Contact notes for a minibinder against the MGMT family protein from Corallococcus

The target is an MGMT family protein from Corallococcus, possibly one domain of it; the family's namesake in humans repairs alkylated guanine in DNA. The binder is a 67-residue minibinder. Nothing described here was made or tested in a laboratory: the structures and the binding outcomes are all computed predictions.

Target sequence: MPPKKPAAAPLPFHESVMHQVRSIPRGEVRSYAQVALYAGRPGGARGVGRELKLLPGTRTQVPWWRVIRSDGTLAPPVAHEQARRLRLEGVTVSERGQVFRVALKDREDG

Starting design: DEDLIDIDGLSEEQAKEMMKMIEEYYGDEIPGPSYKNMSKEEAKEMLKSFQKSSKKERKKFKKFLKQ

Predicted starting complex, target first:
Amino acid sequence: MPPKKPAAAPLPFHESVMHQVRSIPRGEVRSYAQVALYAGRPGGARGVGRELKLLPGTRTQVPWWRVIRSDGTLAPPVAHEQARRLRLEGVTVSERGQVFRVALKDREDG
Amino acid sequence: DEDLIDIDGLSEEQAKEMMKMIEEYYGDEIPGPSYKNMSKEEAKEMLKSFQKSSKKERKKFKKFLKQ
């Protein structure tokens, strides 16, 4: 017997990740762990990365460049493009010793 | 000294194969699309970005490739 009116079913993780990433305002960043937490999977930071790999190209409207590593560094293969896009949005991106870094914000619950 | 390659001279197949190896090395630490979804231009941009990383980082990747 099918359910007549299901409670709001959780979104599949992929859709939850995309929703959360799309919700990051211009000029802000989130870590993989923050996206995973908001997408309903605390500790799922690696899963967020896997879901972002499904994007159809770097020119997608999903703002993947606003997602950064927990230590604030940008991954080398994307560092220059990510820094370029973040700087256009007003985010300060430092570069020292060929490492790009963005300051992460405080926790959402604090 | 350097082992830098001429990225502009790569074919699309060569650039994407190199990005495949980079994707395998970094795993889930790259937020952008998979090499499978990249255009030639996108793959070359990411390779150029990677080549501008520190020698230490490039050495680690080279060790990965030699396994």

In the starting model, the binder met the target with the end of its first helix, the long loop after it, its second helix, and the edge of its third. The target supplied a helix carrying R46, R50 and K53, the loop from L55 to T58, and a proline-rich stretch, P76 to V78, leading into H80. Binder residues I22, Y26, I30, M46 and F50 lay against the prolines. P31 sat near the target's Y32, W64 and V78, and P33 near its L55, G57 and T58. Around these nonpolar contacts were polar ones: D28 formed a salt bridge with the target's K53, E29 formed one with its R69, and S49 hydrogen-bonded to H80 and to the backbone around it. Each candidate below was built on the best design so far, called the template, and compared with it.

The first candidate carried one mutation, G to D at position 27, in the loop just after helix 1. The modeled complex suggested that it tightened binding to the target relative to the template. G27 had offered only a backbone hydrogen bond to the target's K53. D27 gave that up and formed a salt bridge with the target's R46, while neighboring D28 gained contact with G49. A backbone hydrogen bond from S54 to Q98 was lost. The likely benefit was a negative charge placed beside a positively charged part of the target. D27 was carried into the template.

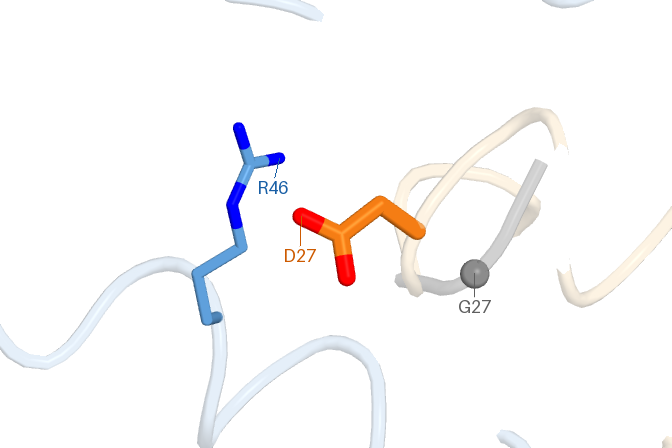
G to D at position 27, with the old side chain gray, the new one orange and the target's R46 blue. The close-ups each come from a single predicted structure, whose polar contacts are dashed; a bond that most other predictions lack is treated as absent in the text.

The next candidate combined D to E at position 27, E to D at position 42 and S to D at position 53. Together, these mutations were expected to lower affinity for the target greatly. In the template, D27 paired with the target's R46, E42 on helix 2 hydrogen-bonded to T58 through both its side chain and its backbone, and S53 rested against P76. The model gave no reliable placement for the changed binder, so there were no new contacts to compare. The first two mutations kept the charge and altered only side-chain length, while the third added a charge, but nothing here shows which one did the damage. The template stayed as it was.

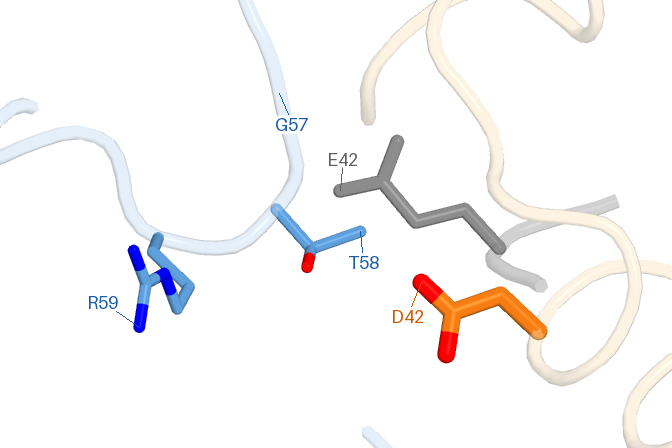
E to D at position 42, shown with the target's G57, T58 and R59.

Another candidate joined I to V at position 22, M to Y at position 46 and E to K at position 57. The set was predicted to leave the binder a far weaker one. Before the change, I22 on helix 1 touched the target's P77, M46 on helix 2 covered P77 and V78, and E57 on helix 3 lay against P76. The new binder could not be placed with confidence, so its contacts explain nothing, and the three mutations cannot be told apart. None was kept.

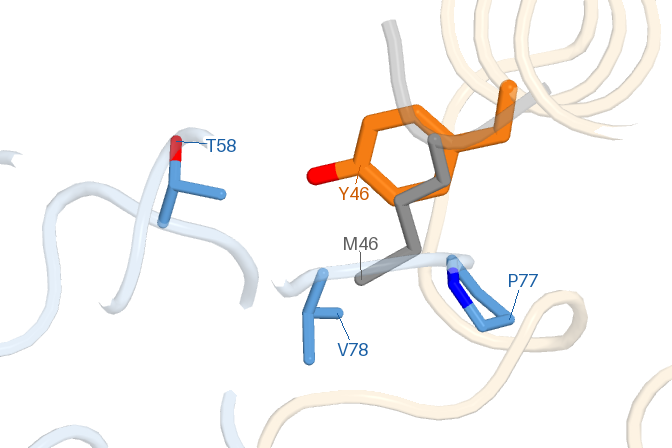
M to Y at position 46, shown with the target's T58, P77 and V78.

The following candidate tested I to V at position 30, in the loop facing the prolines. With this mutation made, binding to the target was likely to be poorer. I30 had touched the target's P77 and V78; V30 kept both and added A75. Elsewhere, E29 lost its salt bridge with R69. That loss may have contributed, since the valine's own contacts looked no worse. I30 was retained.

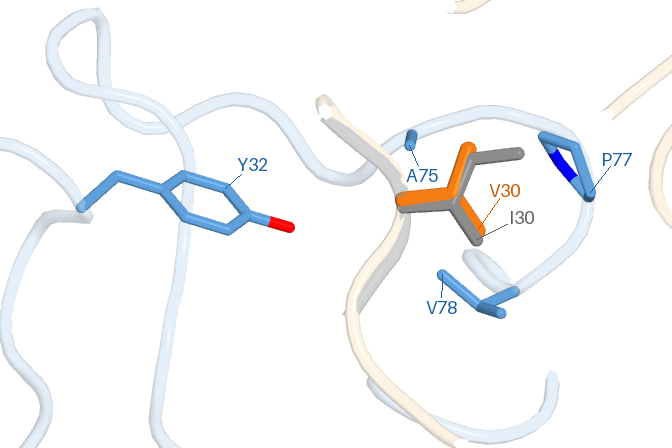
I to V at position 30, shown with the target's Y32, A75, P77 and V78.

Position 46 on helix 2 was then changed from M to R. The modeled complex suggested that this mutation tightened binding to the target relative to the template. M46 had lain against the target's P77 and V78. R46 kept V78, let go of P77, and formed a salt bridge with the target's E81. Binder D28 also gained contact with the target's own R46, while E42 lost its hydrogen bond to the backbone of T58. The opposite charge facing E81 is the probable reason for the gain. R46 joined the template.

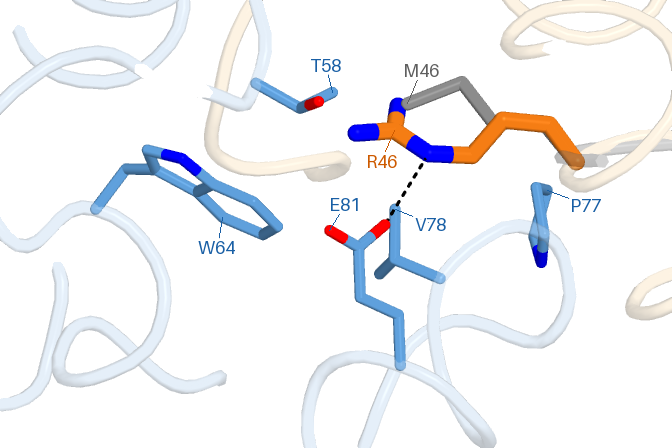
M to R at position 46, shown with the target's T58, W64, P77, V78 and E81.

Next came S to E at position 49, also on helix 2. This mutation was expected to lower affinity for the target by a wide margin. S49 had used its side chain to hydrogen-bond to the backbone of P76 and P77 and to the side chain of H80. E49 still bonded to H80, through both its backbone and its side chain, but lost the two proline partners. E29 picked up a salt bridge with the target's R46, and D28 lost its contact there. A larger, charged side chain probably suited this spot less well than a small, neutral one. S49 stayed.

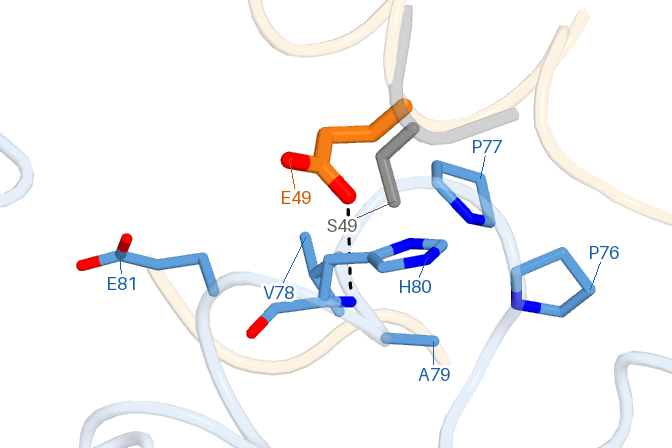
S to E at position 49, shown with the target's P76, P77, V78, A79, H80 and E81.

A further candidate replaced K with Q at position 52, farther along the same helix. It was predicted to be an equally good binder. K52 had rested against the target's H80, and Q52 did the same while adding a hydrogen bond to it. The extra bond brought no visible gain, and the contacts do not say why. The template kept K52.

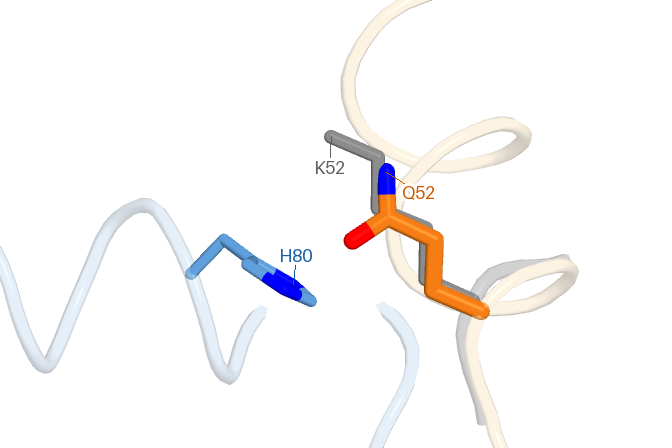
K to Q at position 52, shown with the target's H80.

The candidate after that changed E to N at position 2, near the start of the chain. With this mutation made, binding to the target was likely to be comparable. Neither residue had a lasting contact with the target, which fits the lack of effect. E2 was kept.

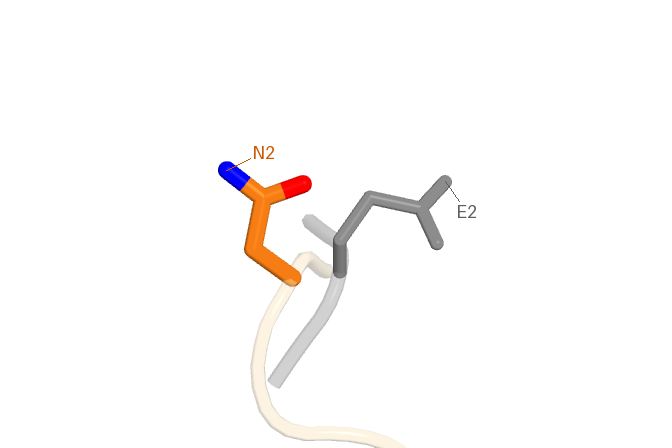
E to N at position 2, with no target residue close enough to be drawn.

Three loop residues were then changed at once: E to Y at position 29, P to M at position 31 and P to F at position 33. The modeled complex suggested that the set loosened binding to the target severely relative to the template. E29 had made a backbone hydrogen bond to the target's Y32 and a salt bridge with R69. P31 had sat against Y32, W64 and V78, and P33 against L55, G57, T58 and W64. No trustworthy arrangement emerged for the new loop. The charge needed to pair with R69 was gone, but both prolines had changed too, so the blame cannot be assigned. All three originals stayed.

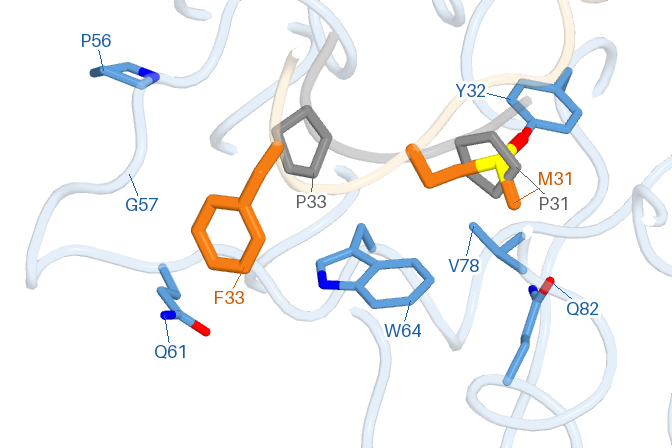
P to M at position 31 and P to F at position 33, shown with the target's Y32, P56, G57, Q61, W64, V78 and Q82.

The next mutation was I to V at position 7, in the loop near the start of the binder. It was expected to leave affinity for the target intact. Neither side chain had a lasting contact with the target, so the small change in size had little there to disturb. The template kept I7.

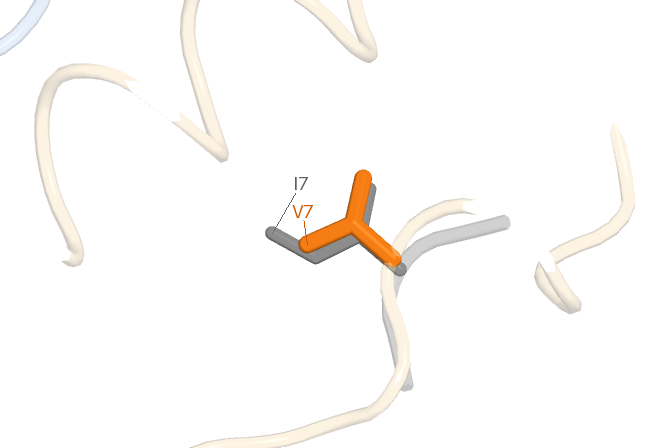
I to V at position 7, with no target residue close enough to be drawn.

Position 33 was then changed on its own, from P to E. The mutation was predicted to leave the binder a far weaker one. P33 had rested against the target's L55, G57, T58 and W64; E33 touched only P56. The loop around it shifted its bonds: I30 and G32 gained backbone hydrogen bonds to K53 and L52, while E29 lost its own to Y32 and D28 lost its salt bridge with K53. A charged side chain was probably a poor replacement for a nonpolar one beside leucine and tryptophan. P33 stayed.

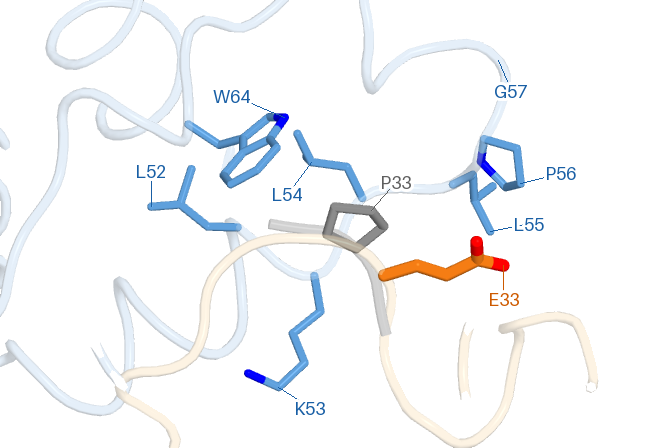
P to E at position 33, shown with the target's L52, K53, L54, L55, P56, G57 and W64.

Another candidate placed P instead of E at position 57, on helix 3. With this mutation made, binding to the target was likely to be much poorer. E57 had lain against the target's P76, and P57 had no lasting contact. Other changes went both ways: N37 and E42 gained hydrogen bonds to the target's backbone at L54 and T58, and F50 reached P76, while S49 lost its bond to the backbone of P76, I30 lost V78 and D28 lost G49. This mixed picture does not account for so large a drop. E57 was kept.

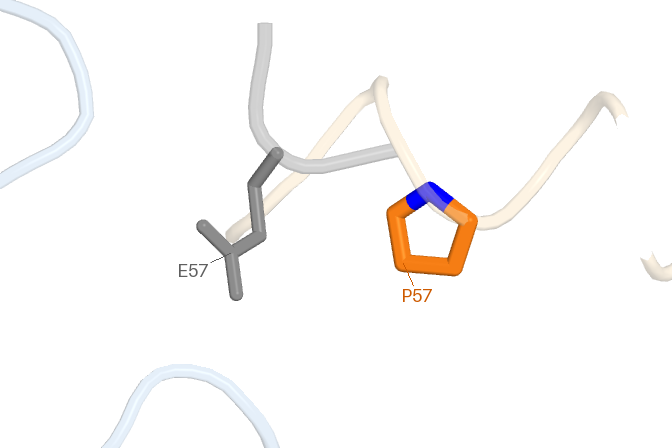
E to P at position 57, with the old binder laid onto the new pose and no target residue close enough to be drawn.

D to E at position 28 came next, in the loop beside D27. The modeled complex suggested that this mutation greatly loosened binding to the target relative to the template. D28 had touched the target's R46, G49 and R50 and formed salt bridges with R50 and K53. E28 kept only R46, now as a salt-bridge partner. The charge was unchanged, so the added length is the likelier problem. D28 was retained.

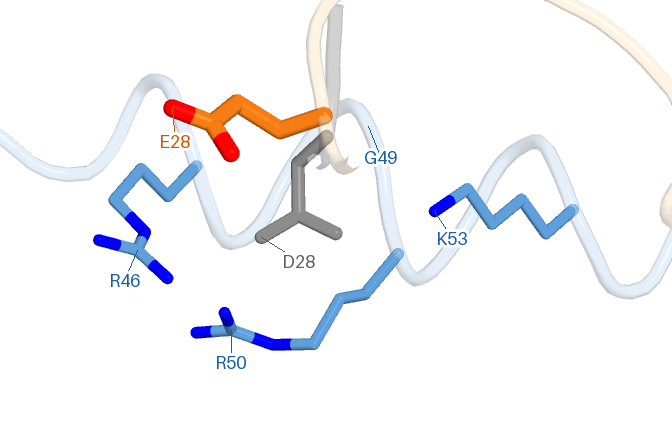
D to E at position 28, shown with the target's R46, G49, R50 and K53.

The following candidate changed three helix 2 residues: E to R at position 42, R to S at position 46 and S to M at position 49. Together they were expected to lower affinity for the target greatly. R42 lost E42's contact and hydrogen bond with T58. S46 lost the salt bridge with E81 and moved onto P76 and P77. M49 touched P76, A79 and Q98 but made none of the hydrogen bonds S49 had made. On the binder's first helix, E24 gained a salt bridge with the target's R46, and Y26 exchanged P77 for R69. Several polar contacts on helix 2 disappeared together, which may explain the drop, though no single mutation can be blamed. The template was unchanged.

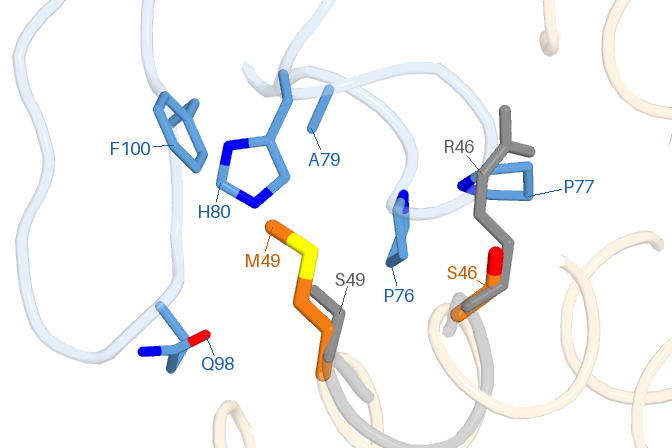
S to M at position 49 and R to S at position 46, with the old binder laid onto the new pose and the target's P76, P77, A79, H80, Q98 and F100 drawn.

A different trio followed: I to M at position 22, D to G at position 28 and S to G at position 34. The combination was predicted to leave the binder a stronger one. M22 held the same contact with P77 as I22. G34 lost the side-chain contact with K53 but kept the hydrogen bond between the two backbones. G28 gave up both of D28's salt bridges and only grazed the target's helix, while D27 added R50 as a salt-bridge partner. D27 may have partly made up for the missing charge at position 28, but the three contributions were not separated. All three mutations entered the template.

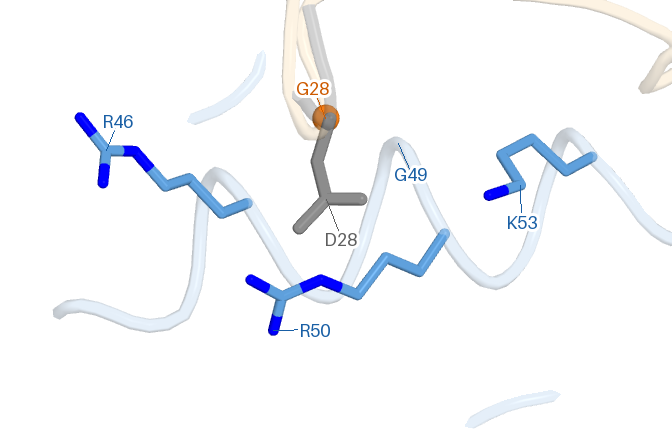
D to G at position 28, shown with the target's R46, G49, R50 and K53.

S to T at position 54, in the loop between helices 2 and 3, was the next mutation. With it made, binding to the target was likely to be comparable. S54 had only light contact with the target's G97 and Q98; T54 kept this and added a light touch on V99. The side chain seems to matter little at such a loose edge. S54 stayed.

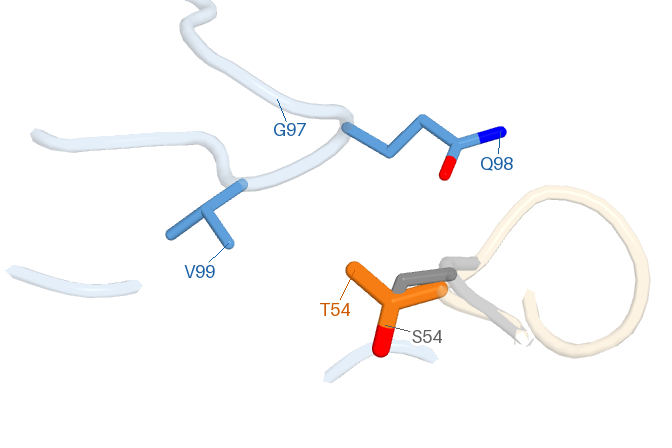
S to T at position 54, shown with the target's G97, Q98 and V99.

One residue earlier in that loop, S was changed to W at position 53. The modeled complex suggested that this mutation loosened binding to the target severely relative to the template. S53 had rested against P76. W53 covered P76 and P77 and hydrogen-bonded to the backbone of P76, yet M22 lost P77, P31 lost V78, and S49 moved its backbone partner from P76 to P77. The bulky ring system probably gained its own contacts at its neighbors' expense. S53 was kept.

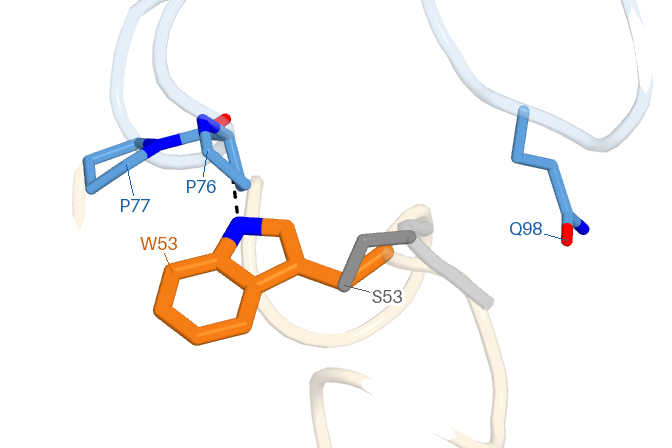
S to W at position 53, shown with the target's P76, P77 and Q98.

Tyrosine was then placed at three positions at once: G to Y at 34, N to Y at 37 and F to Y at 50. The set was expected to lower affinity for the target by a wide margin. G34 had shared a backbone hydrogen bond with K53, N37 had bonded through its side chain to the backbone of L55 while touching P56, and F50 had lain against P77. The model settled on no dependable placement, so the cause stays open among the three. None was carried forward.

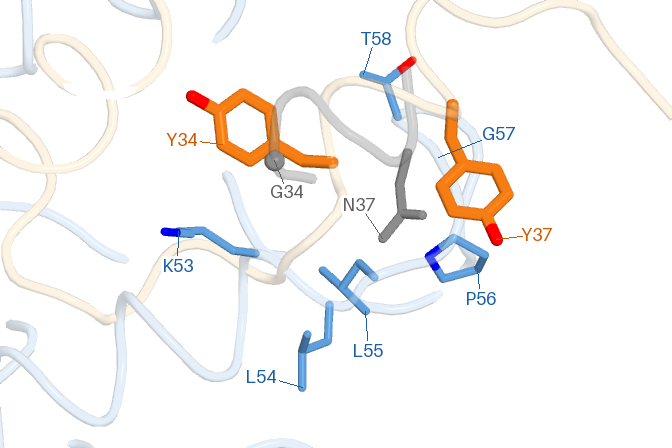
N to Y at position 37 and G to Y at position 34, with the variant laid onto the earlier design's pose and the target's K53, L54, L55, P56, G57 and T58 drawn.

The next candidate combined G to Y at position 28, P to N at position 33 and R to I at position 46. It was predicted to be a far weaker binder. G28 had only grazed the target's helix, P33 had filled its place among L55, G57, T58 and W64, and R46 had lain along P77 and V78. Again no believable pose was found, and the mutations cannot be separated. The template stood.

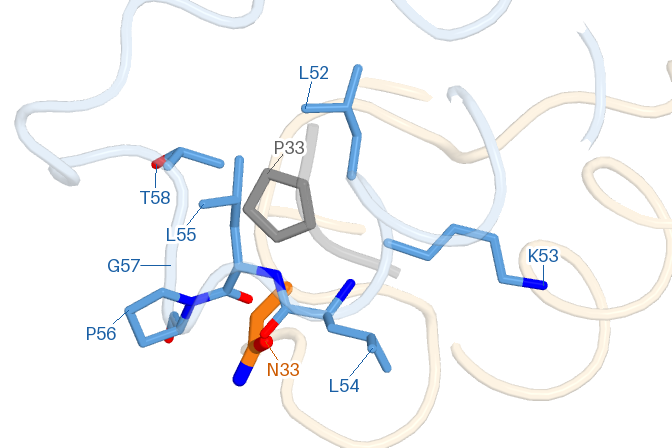
P to N at position 33, with the variant laid onto the earlier design's pose and the target's L52, K53, L54, L55, P56, G57 and T58 drawn.

The best design overall was therefore the template formed by I22M, D28G and S34G on top of G27D and M46R. Its predicted binding was far stronger than the starting design's, and its modeled interface was confident.

Final design: DEDLIDIDGLSEEQAKEMMKMMEEYYDGEIPGPGYKNMSKEEAKERLKSFQKSSKKERKKFKKFLKQ

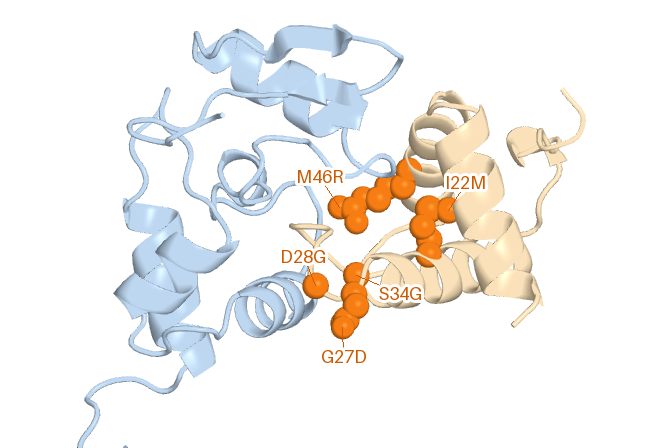
The whole final complex, with the target pale blue, the binder pale orange and the side chains that differ from the start shown as orange spheres.

Taken together, the predictions favor a binder that covers the target's proline stretch with nonpolar side chains and places a few charges and hydrogen bonds around it. Binder positions 22, 26, 30 and 50 lie against P76 and P77. Isoleucine is favored over valine at 30, and methionine is acceptable at 22, at least alongside its two partner mutations. P33 belongs beside L55, G57, T58 and W64: glutamate there was costly by itself, and phenylalanine and asparagine appeared only in sets that failed. P31 looks worth keeping near Y32, W64 and V78, though it was never tested alone.

For charge, the predictions favor aspartate at 27, facing the target's R46 and R50, and arginine at 46. That arginine first paired with E81, but in the final model it is listed only against P77 and V78, so the salt bridge may not be its whole contribution. Position 28 calls for something short: glutamate was harmful alone, while glycine was accepted within a successful set. E29, which pairs with R69, is best left in place.

Position 49 wants a small, neutral side chain that can hydrogen-bond to H80 and the nearby backbone; serine did this, and glutamate did not replace it well. Keeping E42 near T58 and N37 near L55 is sensible but less certain, because their replacements came only in groups. Glycine at 34 is compatible with the backbone bond to K53. Tryptophan at 53 and proline at 57 are best avoided. Positions 2, 7, 52 and 54 tolerated the single mutations tried, so they offer room for change but, on this evidence, little to gain.